Editing a minibinder against the thioesterase YbgC

The target is the acyl-CoA thioesterase YbgC from Planctomycetota.

Target sequence: MALIYEHHLTVPPDAIDGQGHVNNVVYLNWMQDAAVAHSSAQGWTNARYKETGFSWVVRTHTIEYLREAFLNEEITVRTWIANMKKVTSLRRYEIVRDRDEAILAKAATNFAFINRKTAKIMRVPPELINSFEIVPDQT

Starting minibinder: DNTELLRREEMRAQRGDDIRIAKIELRRNKKTGFVRATVDVVAFKGGEARYVRHSIYAPTEEEALRKARRTAERHLNSKNFFKR

The two are predicted to dock like this:
Amino acid sequence: MALIYEHHLTVPPDAIDGQGHVNNVVYLNWMQDAAVAHSSAQGWTNARYKETGFSWVVRTHTIEYLREAFLNEEITVRTWIANMKKVTSLRRYEIVRDRDEAILAKAATNFAFINRKTAKIMRVPPELINSFEIVPDQT
Amino acid sequence: DNTELLRREEMRAQRGDDIRIAKIELRRNKKTGFVRATVDVVAFKGGEARYVRHSIYAPTEEEALRKARRTAERHLNSKNFFKR
Repeated sequence: MALIYEHHLTVPPDAIDGQGHVNNVVYLNWMQDAAVAHSSAQGWTNARYKETGFSWVVRTHTIEYLREAFLNEEITVRTWIANMKKVTSLRRYEIVRDRDEAILAKAATNFAFINRKTAKIMRVPPELINSFEIVPDQT
Repeated sequence: DNTELLRREEMRAQRGDDIRIAKIELRRNKKTGFVRATVDVVAFKGGEARYVRHSIYAPTEEEALRKARRTAERHLNSKNFFKR
């Protein structure tokens, strides 16, 4: 069981702006895709969330753009859970270009846990907590 | 302090109950001369709130501001800001 999940993609044409660079907002889509893929790999698919009546909602995203990406580059989105608290979780990301291992962006998402039907904040259940490994921030 | 404040801007959009505010701040790193643009977007709709911060780096104030404004505009005009 890998603590850091890797999501692979090739930069598609529709991600590119008129200057040949990846549109900054597209990085948020890649983060979401990686988070969903990681959750699914741990047994928490969109279907399971619907079935159980659980949901995570994004409260904040932060993203730091360090280098630009270009058409057809091979990209790895690394993602992990930095903490899982009573009603929140912090997910971190590194977006890496495979060719030279350059870090293109660093990001984080803070999630709040809710009852899907009522939209009220609720405690993260043990079965969900136990499904993910935590990679705590280091000093 | 190792940075110098260069500029602050605010941009707003509203479509019915969908209210969005983008705040842009540019700071120069005194050692490297590079400019960091921070774009903070807060959106409110139907009692739901979401926050996104973008940090953008460029060698000049002009380039940083251009990228920051473009990023802010895309978020202010996005149809799917609250997509889960």

All structures and binding effects described here are computed by a model, and none has been measured.

The first mutant, E48->R/Y51->R/V52->R/R53->V, is expected to be a weaker binder than the starting design, which remains the incumbent, or best design so far. In the incumbent, the binder's fourth strand pairs with a target strand. Binder Y51 and R53 make backbone hydrogen bonds along target R59, H61 and I63, and their side chains rest on target T60 and T62. Binder V52 lies against target H61, while binder E48 has no lasting contact. The mutant cannot be placed reliably on the target, so its contacts are unknown.

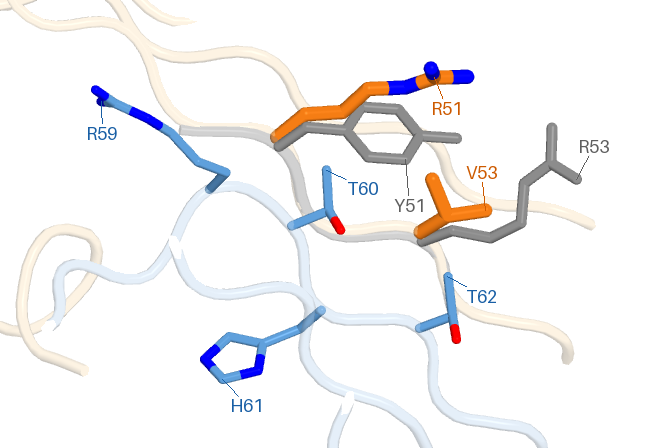
Y51->R and R53->V are overlaid on the incumbent's pose near target R59 to T62, with old side chains gray, new ones orange and target residues blue. Throughout, dashed lines are the polar contacts of just the one model drawn; the discussion ignores those that don't recur across predictions.

Y51->W/R53->H/S55->T/I56->Y is also predicted to bind more weakly. In the incumbent, S55 continues the backbone pairing with target I63 and Y65 and touches target E64, while binder I56 leans on target Y65. The edits bring several new rings onto this strand. Crowding is possible, but there is no dependable pose in which to check it.

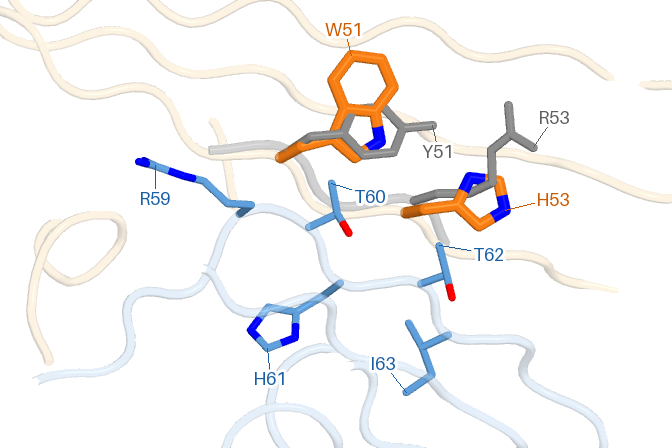
R53->H and Y51->W are overlaid on the incumbent's pose beside target R59 to I63.

Weaker binding is expected from R50->F/Y51->R/V52->R/S55->I. The replaced side chains lie against target V58, T60, H61 and E64, respectively, so the edits span most of the paired strand. With no trustworthy structure of the new complex, a helpful edit could easily be hidden by a harmful one.

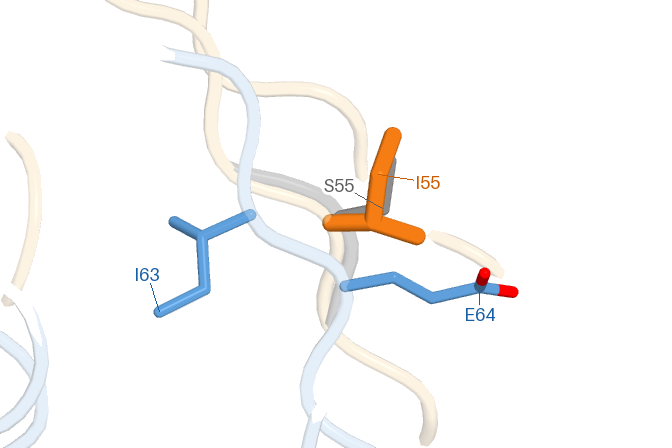
S55->I is shown on the incumbent's pose with target I63 and E64.

The mutant V52->P/R53->H/Y57->F is expected to be a weaker binder, and its placement is uncertain. Proline lacks a backbone NH and fits strands poorly, so at binder position 52 it may distort the pairing on either side. Binder Y57 rests on target E64 and L66 and hydrogen bonds to E64. Phenylalanine keeps the ring but lacks the hydroxyl for such a bond.

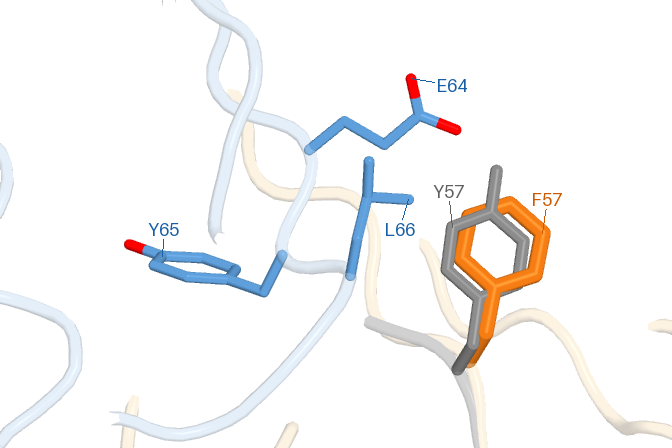
Y57->F is shown on the incumbent's pose with target E64, Y65 and L66.

For Y51->R/V52->R/R53->V, the prediction is again weaker binding, without a reliable pose. This repeats the first mutant with binder E48 left alone, so the remaining edits suffice for a loss. One possible cause is that a long, charged arginine fits poorly where the compact binder V52 meets target H61.

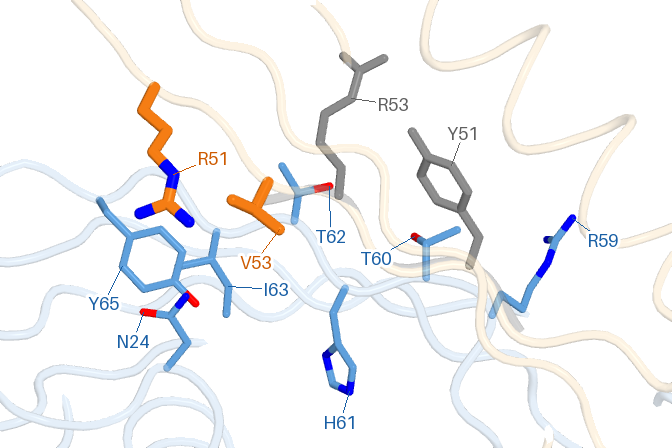
R53->V and Y51->R appear with target N24, R59 to I63, and Y65.

R53->V/Y57->F/T71->P is expected to bind less strongly than the incumbent. Binder T71 sits in the helix and hydrogen bonds to target N24, and proline would remove its hydroxyl and could bend the helix. The other edits shorten the side chain over target T62 and remove the hydroxyl near target E64. No clear pose emerges to separate these effects.

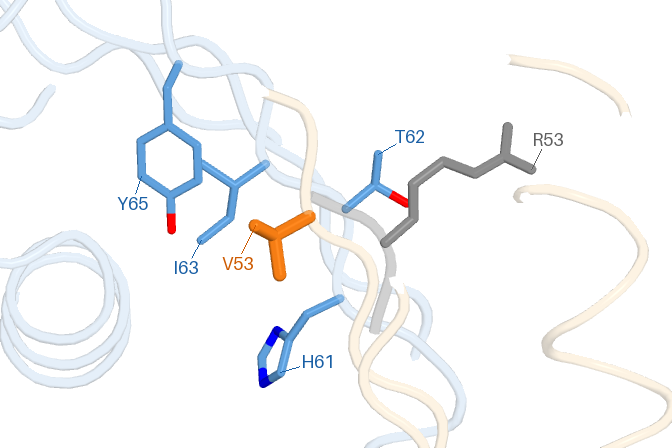
R53->V appears with target H61, T62, I63 and Y65.

The combination L5->F/Y51->R/V52->R/H54->V is predicted to be a weaker binder. Binder L5, in the first strand, has no stable contact with the target. Binder H54 sits against target I63 and Y65 and hydrogen bonds to Y65, which a valine side chain cannot do. The mutant's pose is unresolved, and because it shares edits with earlier weak mutants, the loss cannot be pinned on H54->V.

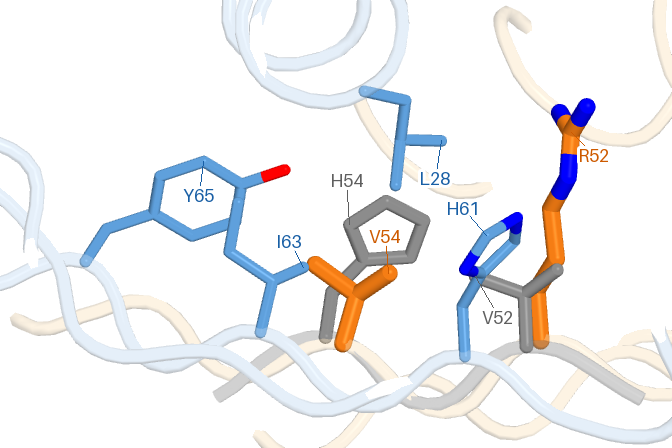
H54->V and V52->R are overlaid on the incumbent's pose near target L28, H61, I63 and Y65.

F34->E/R36->A/S55->I/R84->Q is expected to be a much stronger binder. It becomes the incumbent, and all four edits carry forward. Binder I55 keeps serine's backbone bonds to target I63 and Y65 and its contact with target E64. Isoleucine favors strands and offers more nonpolar surface, so it may steady this pairing. At the binder's tail, the backbone hydrogen bond between R84 and target Q32 gives way to one between Q84 and target N29, with added packing on target V25. Binder positions 34 and 36, in the third strand, make no persistent target contact before or after, so any effect there is probably indirect. No single edit can take the credit.

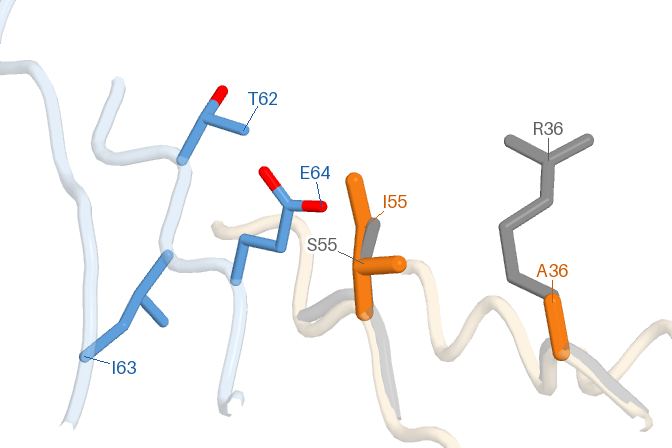
S55->I and R36->A appear with target T62, I63 and E64.

I55->S/Y57->H/H75->K is predicted to bind much more weakly than the new incumbent, and it has no dependable pose. It restores serine at binder position 55, shrinks the ring lying on target E64 and L66, and puts a charged lysine where binder H75 touches target V25. The loss fits a useful role for isoleucine but does not isolate it.

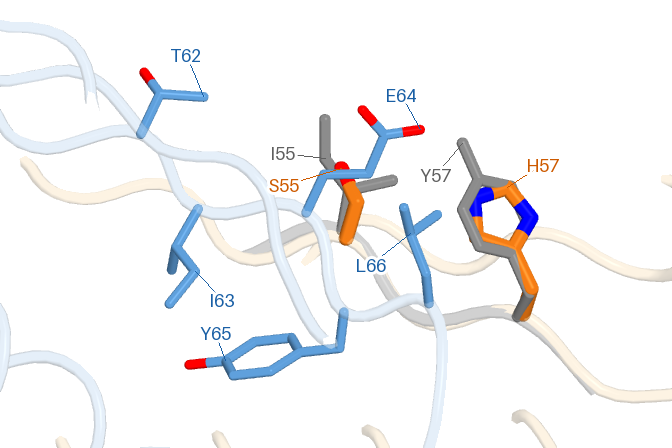
I55->S and Y57->H are overlaid on the incumbent's pose along target T62 to L66.

A much weaker binder is expected from Y51->M/V52->I/I55->W/F82->L. The modelled strand pairing survives, binder I52 still meets target L28 and H61, and binder W55 still meets target E64. However, binder M51 loses the packing on target T60, and binder L82 touches target H61 without reaching target V58 as phenylalanine does. In the binder's helix, T71 and H75 lose hold of target N24 and V25. A new hydrogen bond from binder R50 to the backbone of target V58 apparently cannot compensate.

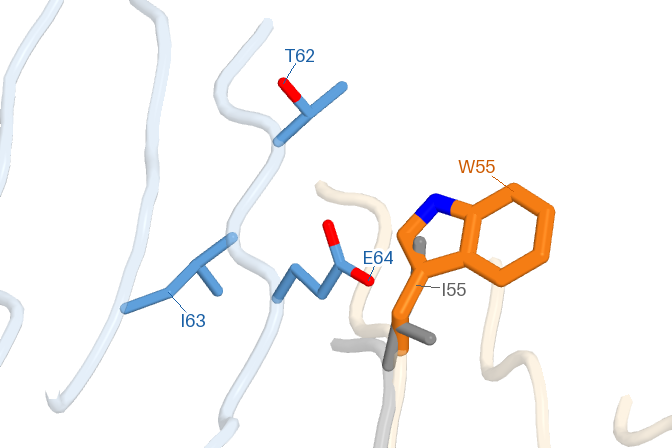
I55->W appears with target T62, I63 and E64.

With R53->V/I55->G/R70->A/F82->P, predicted binding is far weaker and the complex is poorly defined. Alanine cannot keep the salt bridge from binder R70 to target D17, and proline removes the aromatic ring that covers target V58 and H61. Flexible glycine may also loosen the paired strand. The strand, helix and tail all change together, so any of them could be responsible.

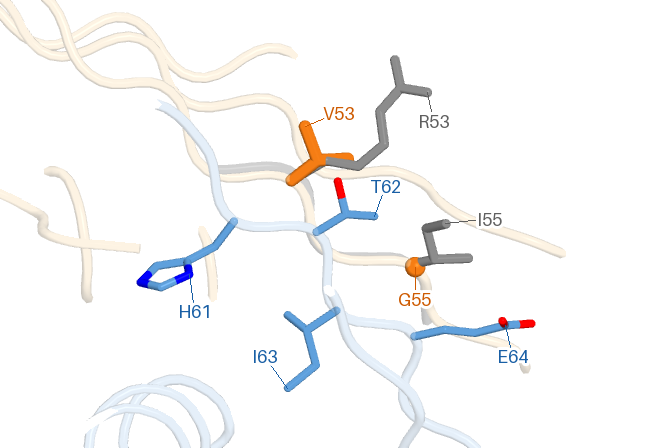
R53->V and I55->G are shown on the incumbent's pose with target H61 to E64.

The mutant I55->E/K67->G/F82->W/Q84->R is expected to be a much weaker binder. Glutamate at binder position 55 would sit beside target E64, where like charges could repel. Glycine removes the salt bridge from binder K67 to target E68 and may destabilize the helix, while the tail receives larger side chains near target V58 and V25. These remain inferences, since the mutant cannot be positioned with confidence.

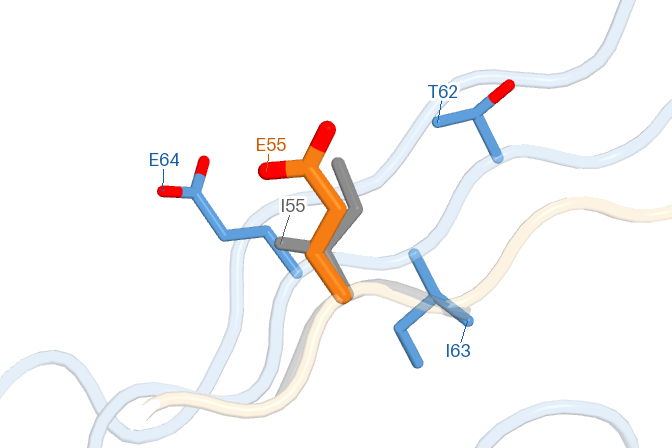
I55->E is shown on the incumbent's pose with target T62, I63 and E64.

I55->Y/I56->T/R70->Y likewise gives much weaker predicted binding. Binder Y55 keeps the backbone bonds and touches target T62 as well as E64, and binder T56 still meets target Y65. The clearest loss is at binder position 70, where tyrosine rests against target D17 but cannot form arginine's salt bridge. That missing charge pair may matter, as may the smaller, more polar side chain against target Y65.

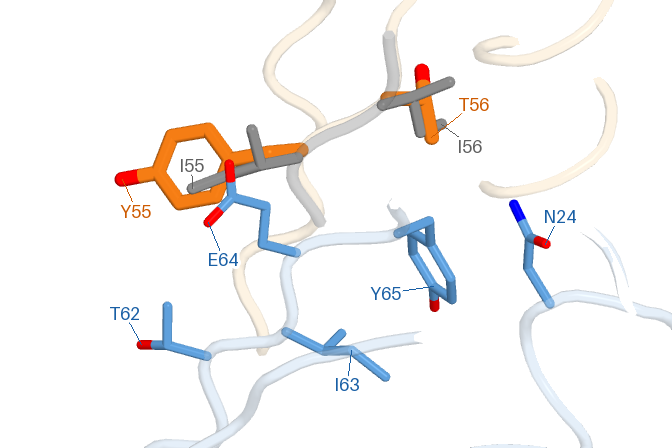
I55->Y and I56->T appear with target N24 and T62 to Y65.

V52->T/K67->Y/T71->Y is expected to bind far less strongly, and no reliable pose is found. Threonine resembles valine in shape but would bring a hydroxyl to the contact with target L28 and H61. In the binder's helix, bulky tyrosines replace the charged partner of target E68 and the small hydrogen-bonding partner of target N24.

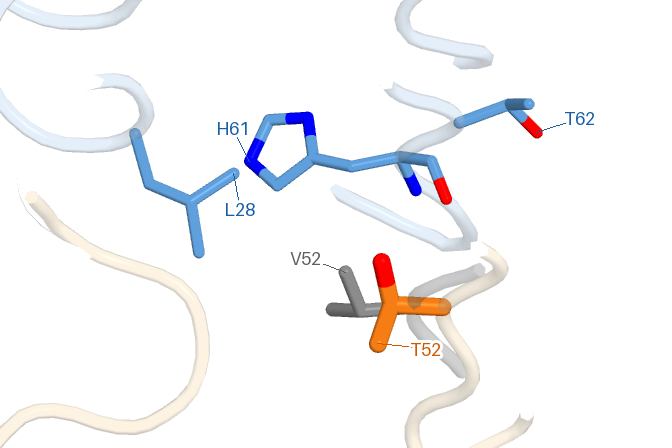
V52->T is overlaid on the incumbent's pose near target L28, H61 and T62.

I55->L/R74->A/K83->R is expected to bind about as well as the incumbent, which stays in place. Binder L55 makes the same contacts as isoleucine, suggesting that another aliphatic side chain can serve. Binder A74 still touches target V25 but gives up arginine's salt bridge to target D17 and hydrogen bond to target N23. Binder R83 loses lysine's glancing contact with target N29 and Q32, while binder T71 gains packing on target N24. Either the lost polar contacts contribute little or the other changes offset them.

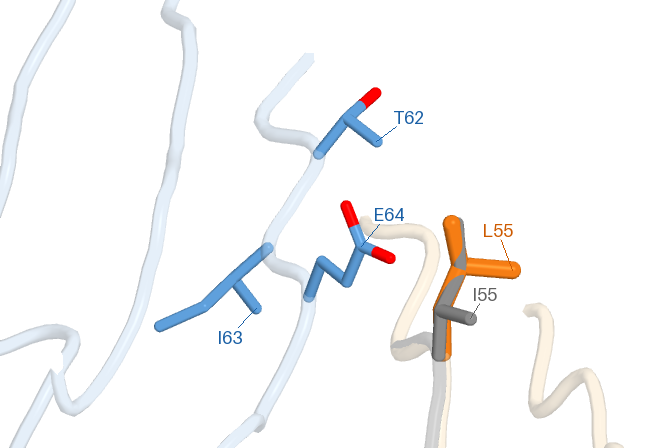
I55->L appears with target T62, I63 and E64.

R50->S/Y51->R/Q84->L is expected to be a stronger binder, and all three edits pass into the new incumbent. Where binder Q84 meets target V25 and N29, L84 settles against target V58 and F111, a nonpolar patch that plausibly suits leucine. Nearby, binder F82 gains packing on target V25 and L28, and binder N80 gains a hydrogen bond to target N29.

There are losses too. Binder S50 drops a faint contact with target R59, and binder H54 no longer rests on target I63. Binder R51 retains the contacts with target T60 and H61 but loses the backbone bond to target R59. A better seated tail may outweigh these, though the edits are not tested separately. Y51->R, seen earlier only in weaker mutants, is evidently tolerated here.

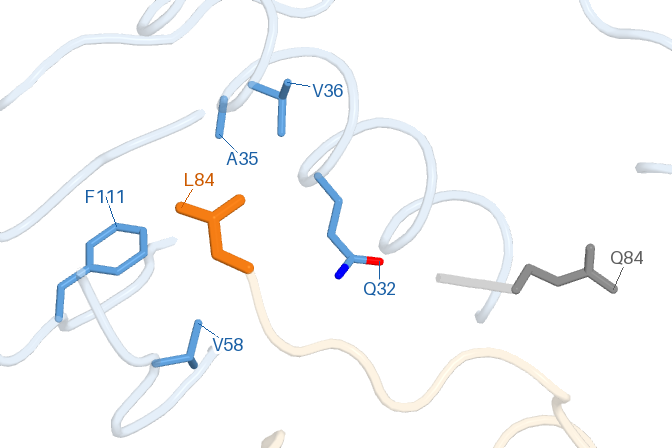
Q84->L is shown with the previous binder overlaid on the new pose, near target Q32, A35, V36, V58 and F111.

Weaker binding is predicted for R51->F/I55->G/N80->Q. Binder F51 makes the same contacts as arginine. Binder G55 preserves the backbone bonds but has no side chain to lay on target E64, and neighboring I56 loses its packing on target Y65. Binder Q80 only grazes target N29, whereas asparagine hydrogen bonds to target N29 and Q32. Binder R70 also leaves target Q19, although binder R74 gains a hydrogen bond to target N24. Looser strand packing and a less secure tail could both contribute.

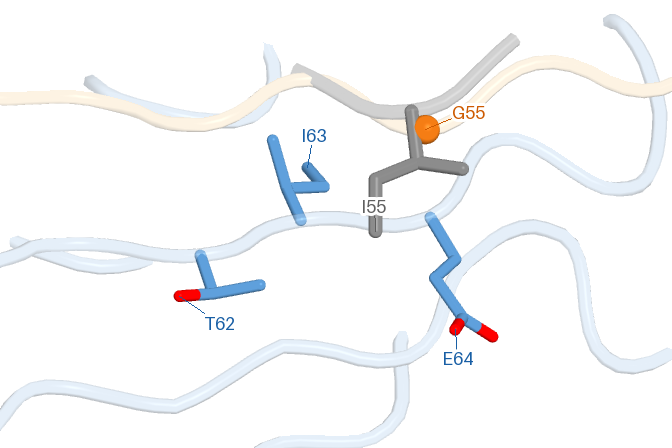
I55->G appears with target T62, I63 and E64.

V52->R/I55->S/N80->K/L84->R is expected to be a much weaker binder, with no well-defined pose. Arginines replace the nonpolar side chains facing target L28, V58 and F111, where burying a charge would probably be costly. The mutant also gives up the isoleucine beside target E64 and the asparagine that bonds to target N29 and Q32.

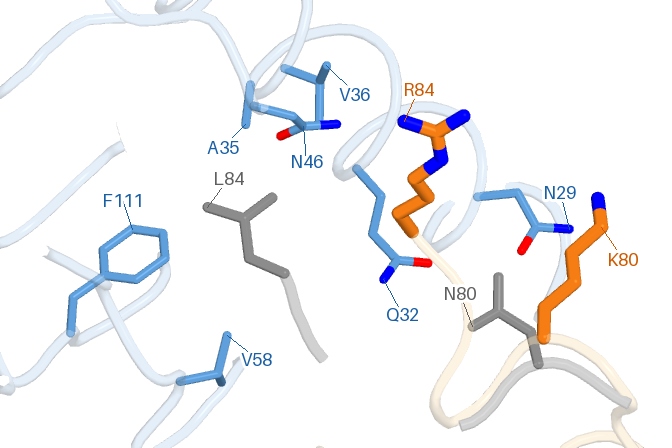
L84->R and N80->K are overlaid on the incumbent's pose near target N29, Q32, V58 and F111.

The best design overall carries F34->E/R36->A/R50->S/Y51->R/S55->I/R84->L relative to the start. It is expected to be a much stronger binder than the starting design, and its interface is predicted with confidence.

Final sequence: DNTELLRREEMRAQRGDDIRIAKIELRRNKKTGEVAATVDVVAFKGGEASRVRHIIYAPTEEEALRKARRTAERHLNSKNFFKL

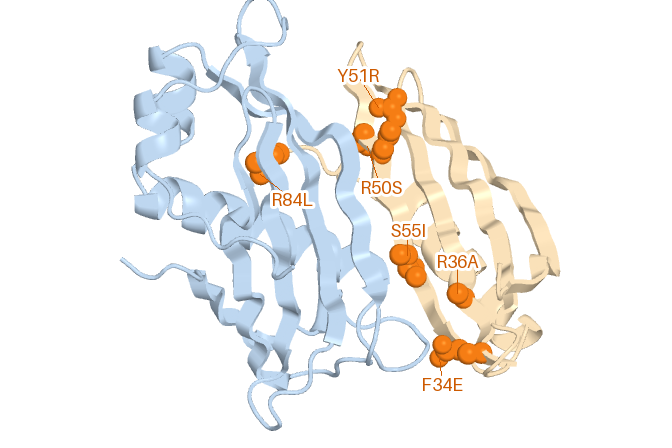
The whole final complex is shown with the target pale blue, the binder pale orange and the side chains that differ from the start as orange spheres.

The predictions favor a binder whose strand at positions 51 to 57 pairs with the backbone of target H61, I63 and Y65. On that binder strand, they favor a compact valine at 52 against target L28 and H61, and isoleucine or perhaps leucine at 55 beside target E64. Binder position 51 can hold tyrosine or arginine over target T60. The best design also retains R53 over target T62, H54 and I56 against target Y65, and Y57 against target E64 and L66.

In the binder's helix, the favored design keeps a positive R70 for target D17 and a small, polar T71 for target N24, while binder R74 appears replaceable. Its tail uses N80 to hydrogen bond with target N29 and Q32, an aromatic F82 to cover target V25 and L28, and a nonpolar L84 to reach target V58 and F111.

The predictions disfavor mutants with proline in the binder's strand or helix, a charged or polar residue at 52, or glycine, glutamate, a small polar residue or an aromatic ring at 55. They also disfavor those that replace binder R70, N80 or F82. Every mutant combines several edits, so these preferences are inferred from patterns across the series.